# Reading the interface between a nanobody and an S26 peptidase domain

The target is a peptidase S26 domain-containing protein from Robiginitomaculaceae, and the binder is a nanobody. Every structure here is a model, and every effect on binding is predicted by computation rather than measured.

Target sequence: MFEIVKVRGMSMHPTLAPGDYLILTKARSQMKNLRAGFVVVVDHPKFGIIVKRIKSRGANHIRLIGDGTTSTDSDRLGDIPLSWIKGRVRLIITPKGIRRL

Starting nanobody: QVQLQESGGGLVQAGGSLTLSCAVSGLISRFYEAGWFRQAPGKEREFVAAIRSLNGRTYYTDSVKGRFTISRDNAKNTVFLQMNSLKPEDTAVYYCAASLLSIGNPSPNEEDYDYWGQGTQVTVSS

Here is the predicted structure of the unmutated complex.
């Protein structure tokens, strides 16, 4: 039902920091209703396992952006098929507590 | 409690093959990375190979590429290291290691792995 991953990079700074843990859902309703603003884990064939915010959504794909970045990140990542999305981030576990997304 | 249990080590002639196994239990997520490190006498422990549960992608240190293959059996939660064309330089204690999946590629640094097995001796005779 839920899965957990570790944050090791700065690509989602300041929303995520190294040492945070992310709680993901793969629930069908959450995946069906993905929209701009949601944070997702993606298995990208070129860039590996990444965590990014949804910039926009089309019928069969999304566009991604990192927090604190420009449209350059979206262009570099391109259109992301929905099948590459491995979960939506719902909770962030930090040393200071748990945050909802 | 996460537990890693290695098996399959032993003595083998140069040019031979061995398969190491690592049973992984107690992880709180199906998203993990697991791998193998080795330590030869008098040397620091070094990265050998890793595999990510999410996508099955594999990573190897240069000295074993083409000779070693890491794989896993999702049903049994077991990670394997197939070692072919073994050389005396491969003689070491081999440790299974694991952690929750991290964003990006697996780290070659042992300090980024939270859980460790006890090790299994591999000895390659000339």
């Amino acid at each position: 039902m839920f899965e957990i991953v570790k944050v090791r990079g700065m690509s989602m700074h300041p929303t995520l920091a190294p040492g945070d843990y992310l709680i993901l859902t793969k629930a069908r309703s959450q995946m069906k209703n993905l929209r701009a603003g949601f944070v997702v884990v993606v298995d990208h064939p070129k860039f590996g396992i990444i965590v990014k915010r949804i910039k926009s959504r089309g019928a069969n794909h999304i566009r991604l952006i990192g927090d604190g970045t420009t449209s350059t990140d979206s262009d570099r990542l391109g259109d992301i098929p929905l099948s590459w999305i491995k979960g939506r981030v719902r909770l962030i576990i930090t040393p200071k507590g748990i945050r909802r997304l | 409690q996460v537990q890693l249990q290695e098996s399959g080590g032993g003595l083998v002639q140069a040019g031979g093959s061995l398969t190491l196994s690592c049973a992984v239990s107690g992880l709180i997520s199906r998203f993990y990375e697991a791998g193998w490190f080795r330590q030869a006498p008098g040397k620091e422990r070094e990265f050998v190979a890793a595999i990510r549960s999410l996508n099955g992608r594999t990573y190897y240190t240069d000295s074993v590429k083409g000779r070693f293959t890491i794989s896993r059996d999702n049903a049994k939660n077991t990670v394997f290291l197939q070692m072919n064309s073994l050389k005396p330089e491969d003689t070491a204690v081999y440790y299974c290691a694991a952690s929750l999946l991290s964003i990006g590629n697996p780290s070659p640094n042992e300090e980024d792995y939270d859980y460790w097995g006890q090790g299994t001796q591999v000895t390659v005779s000339s």

Residues are numbered sequentially along each chain, without an antibody numbering scheme.

The starting design engages the target with all three binding loops. In CDR1, Ile28 through Phe31 gather around the target's Glu3 and Ile4. In CDR2, Leu54 rests against the target's Ile49 and Lys86, while Asn55 and Arg57 meet its Asp43. CDR3 forms backbone hydrogen bonds to two target strands, from Leu101 and Ile103 to Lys6 and from Gly104 to Ile49. The nanobody's Glu33 and Asp114 add salt bridges to the target's Arg8 and Lys6, respectively.

All substitutions are in the nanobody. Each mutant is built on, and compared with, the reference, meaning the best design so far.

Mutant 1. Leucine in place of Arg57 is predicted to be deleterious. This CDR2 arginine forms a salt bridge with the target's Asp43. The mutant has no reliable pose from which to read contacts, but leucine offers neither charge nor side-chain hydrogen bonds, so it probably suits this polar spot poorly.

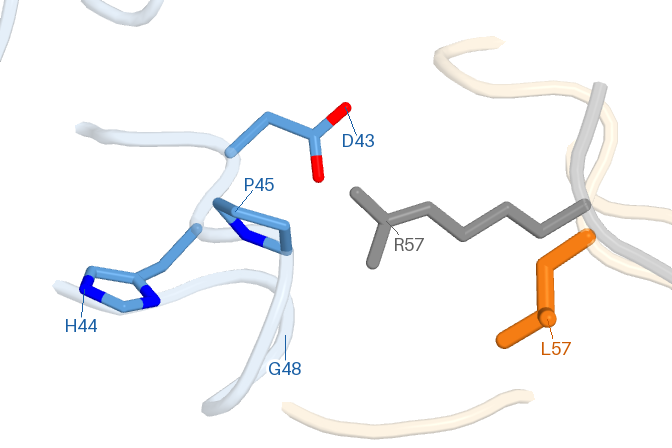
Leucine in place of Arg57 near the target's Asp43, His44 and Pro45, with the old side chain gray, the new one orange and target residues blue. The close-ups each come from a single predicted structure, whose polar contacts are dashed; the text follows the consensus of the predictions, so the two can differ.

Mutant 2. With glutamate in place of Arg57 and threonine in place of Leu101, the modelled interaction gets much weaker. Glutamate would bring a negative charge toward the target's Asp43, and threonine would offer less hydrophobic surface where this CDR3 leucine touches the target's Val5 and Ile49. The pose is uncertain, and the two effects cannot be separated.

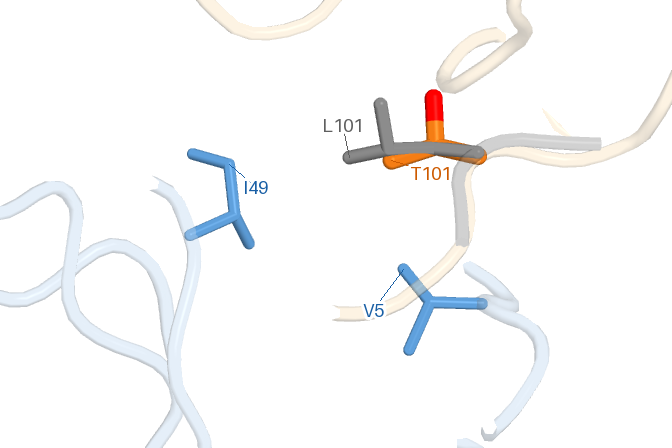
Threonine in place of Leu101, with the target's Val5 and Ile49.

Mutant 3. Glutamine in place of Ser29 underperforms in silico. The CDR1 serine hydrogen-bonds to the target's Glu3 and to the backbone of its Ile4. Glutamine is also polar, but its longer reach may misplace the bonding groups. No dependable pose emerges to check this.

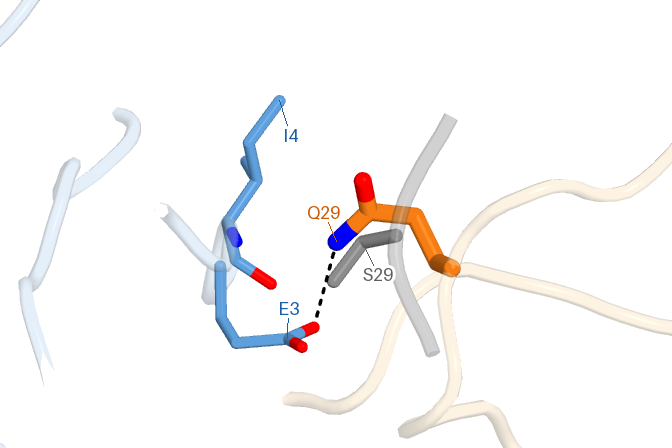
Glutamine in place of Ser29, beside the target's Glu3 and Ile4.

Mutant 4. Glycine in place of Leu100 is predicted to be strongly deleterious. In the reference, this CDR3 leucine lies against the target's Ile4, Lys6 and Tyr21. Glycine removes the side chain and makes the backbone more flexible, and either change could explain why the mutant finds no convincing pose.

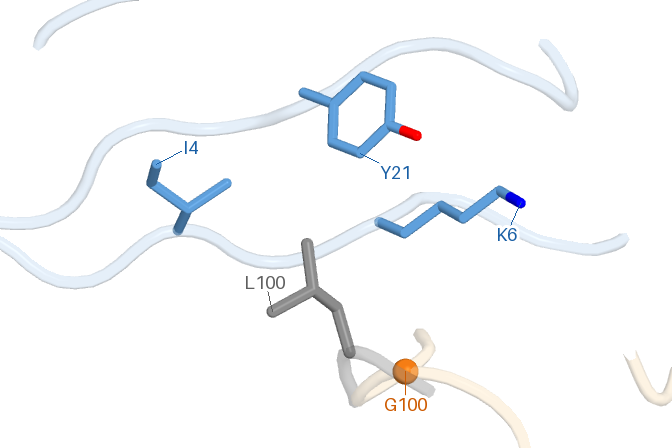
Glycine in place of Leu100, with the target's Ile4, Lys6 and Tyr21.

Mutant 5. Threonine in place of both Phe31 and Ser102 makes the modelled interaction weaker. In CDR1, Thr31 gains a hydrogen bond to the target's Glu3 but gives up the ring's contacts with Val5, Leu24 and Lys26. Its neighbours Ser29 and Arg30 also lose polar bonds. In CDR3, Thr102 keeps the hydrogen bond to the target's Arg8 and shifts its packing to Lys6. The CDR1 losses look the likelier cause, though neither substitution is tested alone.

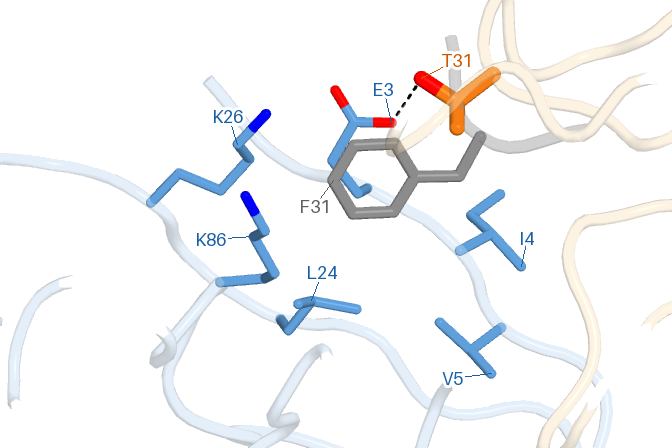
Threonine in place of Phe31, with target residues including Glu3, Val5, Leu24 and Lys26.

Mutant 6. Tryptophan in place of Leu54 underperforms the reference in silico. The CDR2 leucine sits against the target's Ile49 and Lys86. A rigid double ring may be too bulky there, although the mutant's placement is too uncertain to show a clash.

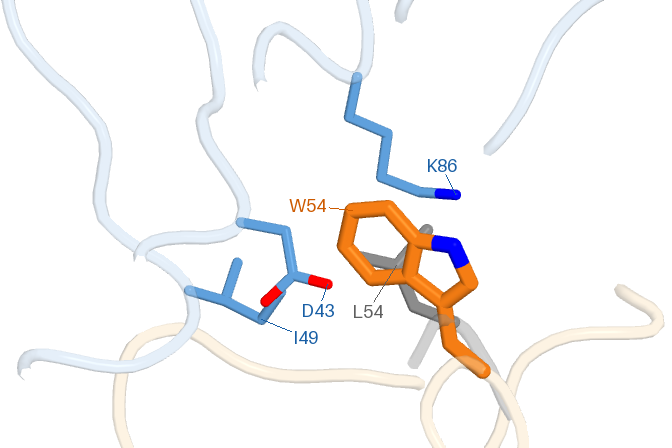
Tryptophan in place of Leu54, near the target's Asp43, Ile49 and Lys86.

Mutant 7. Tyrosine in place of Leu100 is predicted to be beneficial, and this mutant becomes the reference. Of leucine's three target partners, tyrosine keeps only Ile4. Elsewhere, Ser29, Leu54 and Ile103 gain packing against the target's Glu3, Asp43 and Val7, respectively, while some contacts with its Val5 and Ile49 disappear. The ring may seat the loops better, but the contacts alone do not explain the gain.

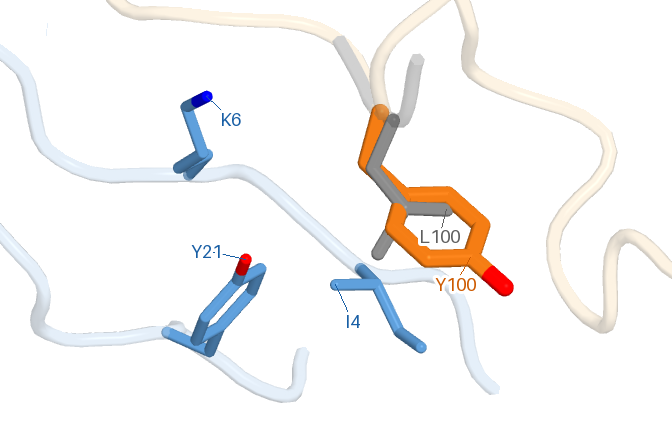
Tyrosine in place of Leu100, with the target's Ile4, Lys6 and Tyr21.

Mutant 8. Valine in place of Asn105 is predicted to be neutral, so the reference keeps asparagine. Both residues hydrogen-bond to the target's Arg8 through their own backbone, which probably explains why the side chain matters little at this CDR3 position.

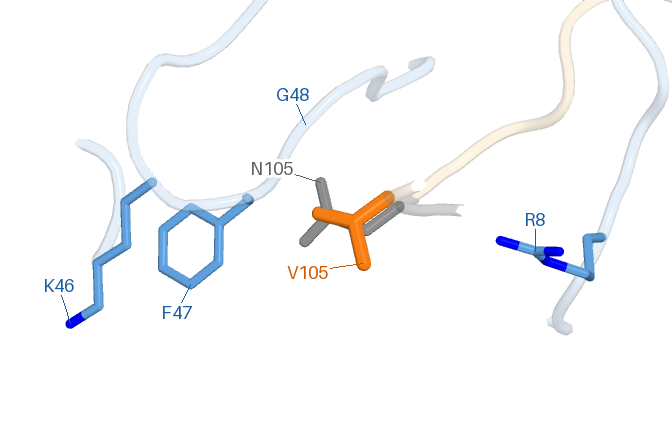
Valine in place of Asn105, near the target's Arg8, Lys46, Phe47 and Gly48.

Mutant 9. Proline in place of Ile28, together with glycine in place of Asn105, leaves the modelled interaction far weaker. Proline in CDR1 only grazes the target's Ile4, which isoleucine packs against, and Gly105 makes no lasting contact. Ile103 gains some packing, but Ser99 loses a hydrogen bond to the target's Lys6. Proline restricts a backbone and glycine loosens one, so either could disturb its loop.

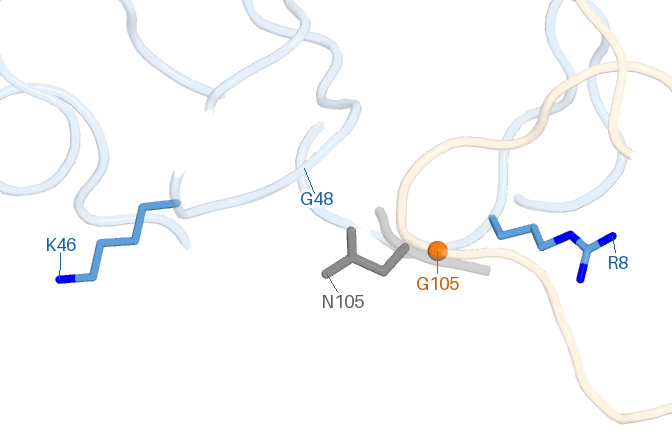
Glycine in place of Asn105, with the target's Arg8, Lys46 and Gly48.

Mutant 10. Tyrosine in place of Ile103 is predicted to be deleterious. The ring keeps this CDR3 position's contacts with the target's Val7 and Val51 and adds packing on Val5 and Arg8. However, the backbone hydrogen bond to the target's Lys6 goes, as does the bond from Asn105 to its Arg8. The extra bulk may push the loop out of alignment with the strand.

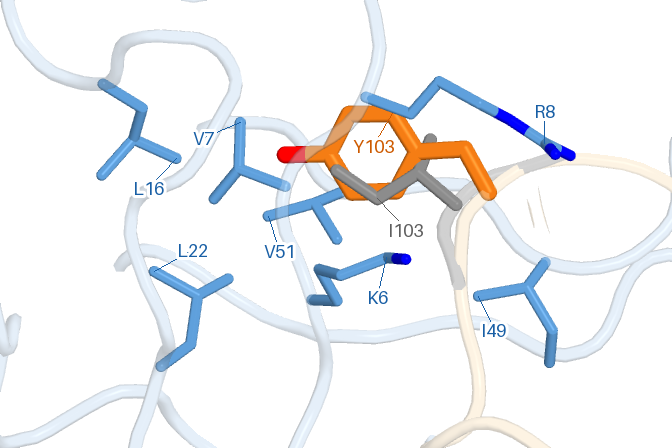
Tyrosine in place of Ile103, among target residues including Lys6, Val7, Arg8 and Val51.

Mutant 11. Threonine in place of Ser29 underperforms by a wide margin in silico. It still touches the target's Glu3 and Ile4, but both of serine's hydrogen bonds vanish, along with the backbone bond from Arg30 to that Glu3. Threonine adds only a methyl group, so this result and the glutamine mutant together suggest a very tight fit.

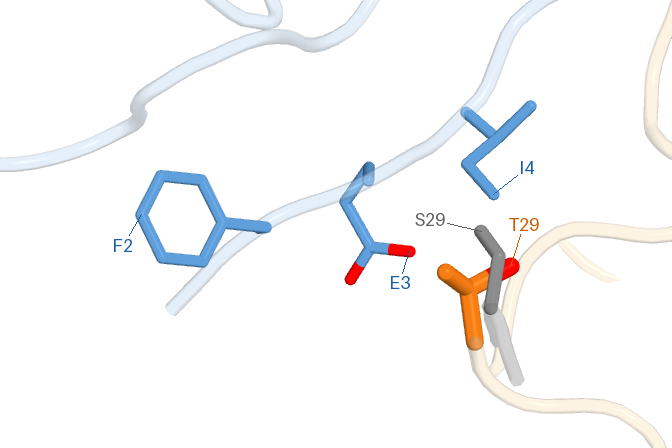
Threonine in place of Ser29, beside the target's Phe2, Glu3 and Ile4.

Mutant 12. With phenylalanine in place of Leu101, the modelled interaction gets much weaker. Leucine packs against the target's Ile49 while its backbone bonds to the target's Lys6. The mutant cannot be placed with confidence, but a larger, flat side chain could plausibly hold those backbones apart.

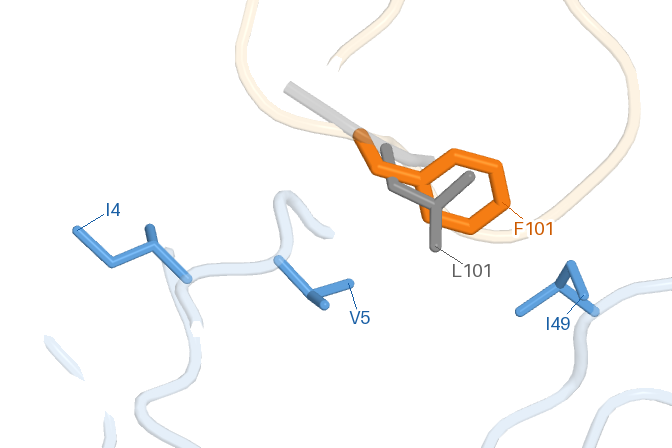
Phenylalanine in place of Leu101, with the target's Ile4, Val5 and Ile49.

Mutant 13. Histidine in place of Arg30, combined with valine in place of Leu54, outperforms the reference in silico, and both are carried forward. Histidine trades arginine's salt bridge to the target's Glu3 for a hydrogen bond and packing, while keeping the backbone bond. It also removes a positive charge from beside the target's Lys26. Valine stays against the target's Lys86 and leaves its Asp43. Reduced repulsion and a more compact CDR2 are both plausible reasons, and neither substitution can take the credit alone.

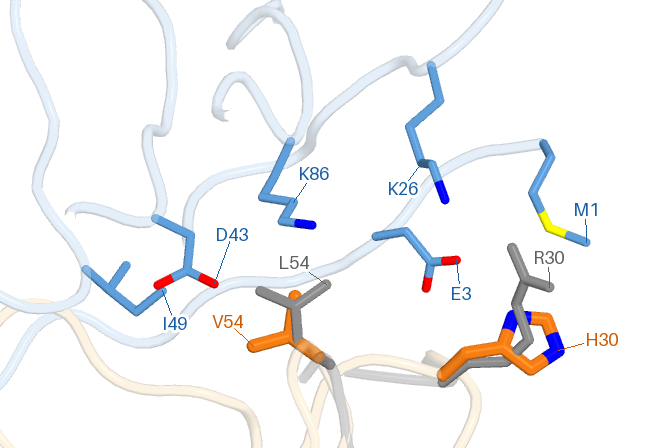
Histidine in place of Arg30 and valine in place of Leu54, with target residues including Glu3, Lys26, Asp43 and Lys86.

Mutant 14. Isoleucine in place of Asn105 leaves the modelled interaction essentially unchanged, and asparagine stays. The backbone hydrogen bond to the target's Arg8 survives, as it does with valine. A few packing contacts lapse elsewhere, at no apparent cost.

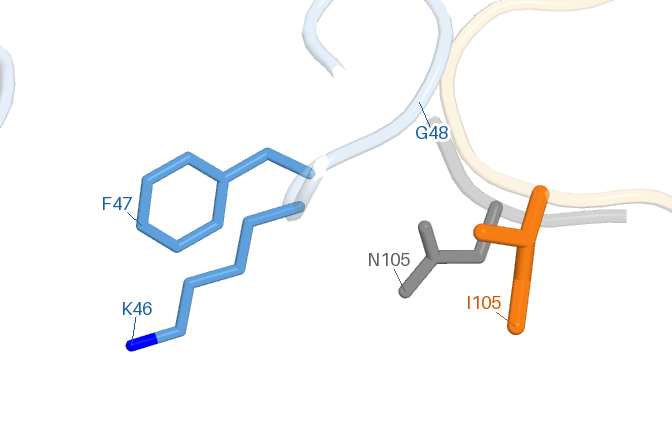
Isoleucine in place of Asn105, near the target's Lys46, Phe47 and Gly48.

Mutant 15. Methionine in place of Tyr100, paired with leucine in place of Gly104, is predicted to be strongly deleterious. The pair removes the ring resting on the target's Ile4 and adds a side chain where glycine bonds to the backbone of its Ile49. Crowding at that close approach is possible, but there is no trustworthy pose, and either substitution could be responsible.

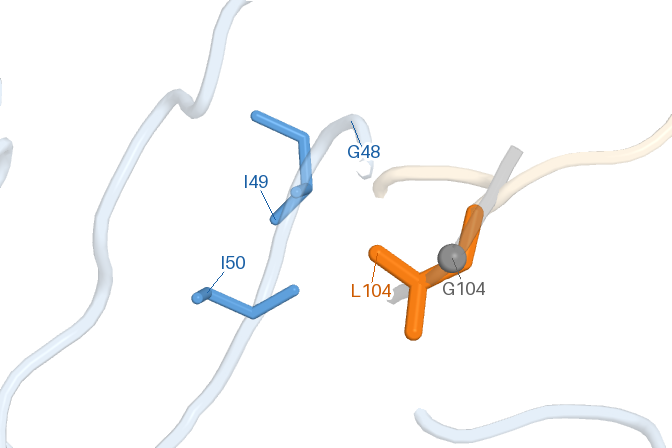
Leucine in place of Gly104, laid onto the earlier design's pose, with the target's Gly48, Ile49 and Ile50.

Mutant 16. The modelled interaction weakens with tryptophan in place of Ser107. This CDR3 serine only brushes the target's Arg8, and tryptophan finds no stable partner on the target. So small a change in contacts does not account for the result.

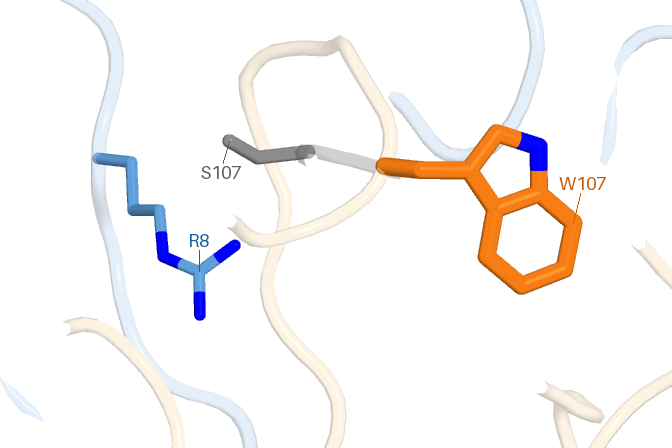
Tryptophan in place of Ser107, with the target's Arg8.

Mutant 17. Glutamate in place of Ile103 is predicted to be beneficial and joins the reference. It gives up packing on the target's Val5 and Ile49 but keeps Val7, Val51 and, unlike tyrosine, the backbone bond to Lys6. It gains packing and a backbone bond with the target's Arg8, and its side chain hydrogen-bonds to the backbone of Arg8 and Gly9. A carboxylate is a good acceptor for a loop's backbone NH groups, which probably explains the advantage.

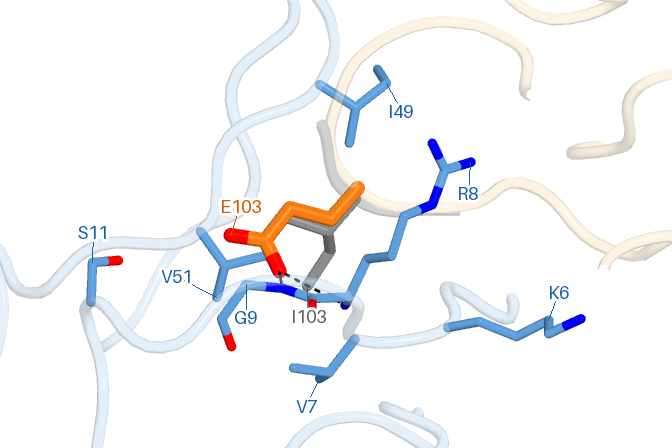
Glutamate in place of Ile103, among target residues including Lys6, Val7, Arg8, Gly9 and Val51.

Mutant 18. Phenylalanine in place of Ile28 greatly underperforms in silico. Isoleucine packs against the target's Ile4, and the mutant has no well-defined pose. Both side chains are hydrophobic, so size or shape is the likelier problem.

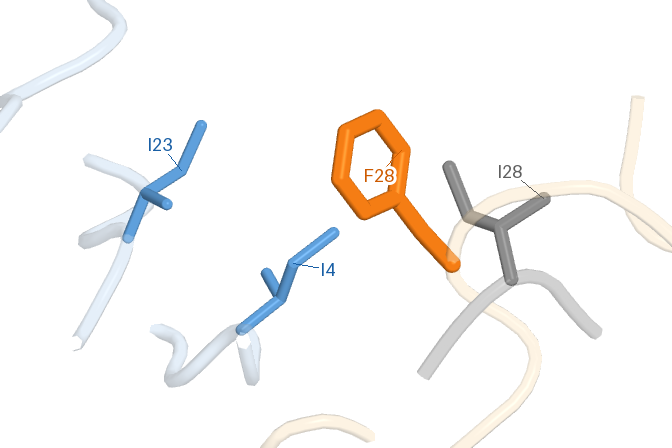
Phenylalanine in place of Ile28, near the target's Ile4 and Ile23.

Mutant 19. Methionine in place of Tyr100, this time alone, makes the modelled interaction far weaker. It touches the target's Tyr21 instead of Ile4. Ile28 also loses that Ile4, and Ser29 loses the target's Glu3, while Ser107 gains a hydrogen bond to its Arg8. Leucine and tyrosine both reach Ile4 from position 100, so this contact may help hold CDR1 in place.

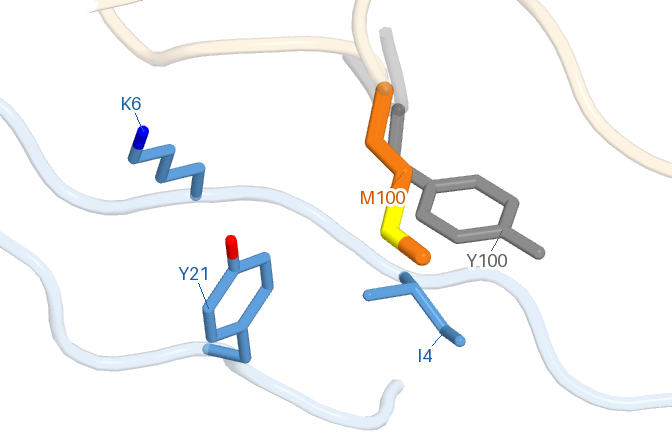
Methionine in place of Tyr100, with the target's Ile4, Lys6 and Tyr21.

The best design overall is mutant 17, which carries His30, Val54, Tyr100 and Glu103. It far outperforms the starting design in silico, and its interface is modelled with confidence.

Final nanobody: QVQLQESGGGLVQAGGSLTLSCAVSGLISHFYEAGWFRQAPGKEREFVAAIRSVNGRTYYTDSVKGRFTISRDNAKNTVFLQMNSLKPEDTAVYYCAASYLSEGNPSPNEEDYDYWGQGTQVTVSS

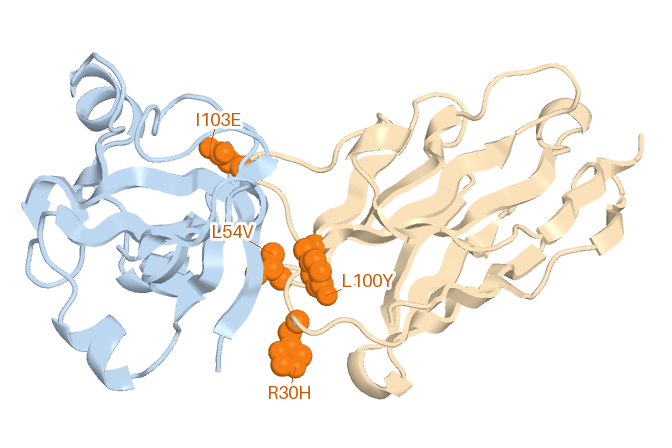
The whole final complex, with the target pale blue, the nanobody pale orange and the side chains that differ from the start as orange spheres.

On this target, the predictions favor a binder that fits closely along the stretch from Glu3 to Gly9. Around the target's Glu3 and Ile4, they favor isoleucine at nanobody position 28, a small hydrogen-bonding serine at 29 and tyrosine at 100. Phe31 and Ser102 appear worth keeping, and histidine at 30 with valine at 54 is favored as a pair.

In CDR3, the predictions favor preserving the backbone bonds from positions 101 and 103 to the target's Lys6 and from Gly104 to its Ile49. Leucine suits 101, and glutamate at 103 adds bonds to the target's Arg8–Gly9 backbone. Position 105 tolerates asparagine, valine or isoleucine. In CDR2, arginine is preferred at 57, although in the final model it bonds to the backbone of the target's Pro45, leaving its Asp43 to Asn55.

The changes to avoid, according to the models, are larger side chains at 29, glycine or methionine at 100, leucine at 57, and the bulky aromatic residues tried at 28, 54, 101, 103 and 107. Throughout, they tend to favor side chains that leave the backbone hydrogen bonds intact over those that simply offer more surface.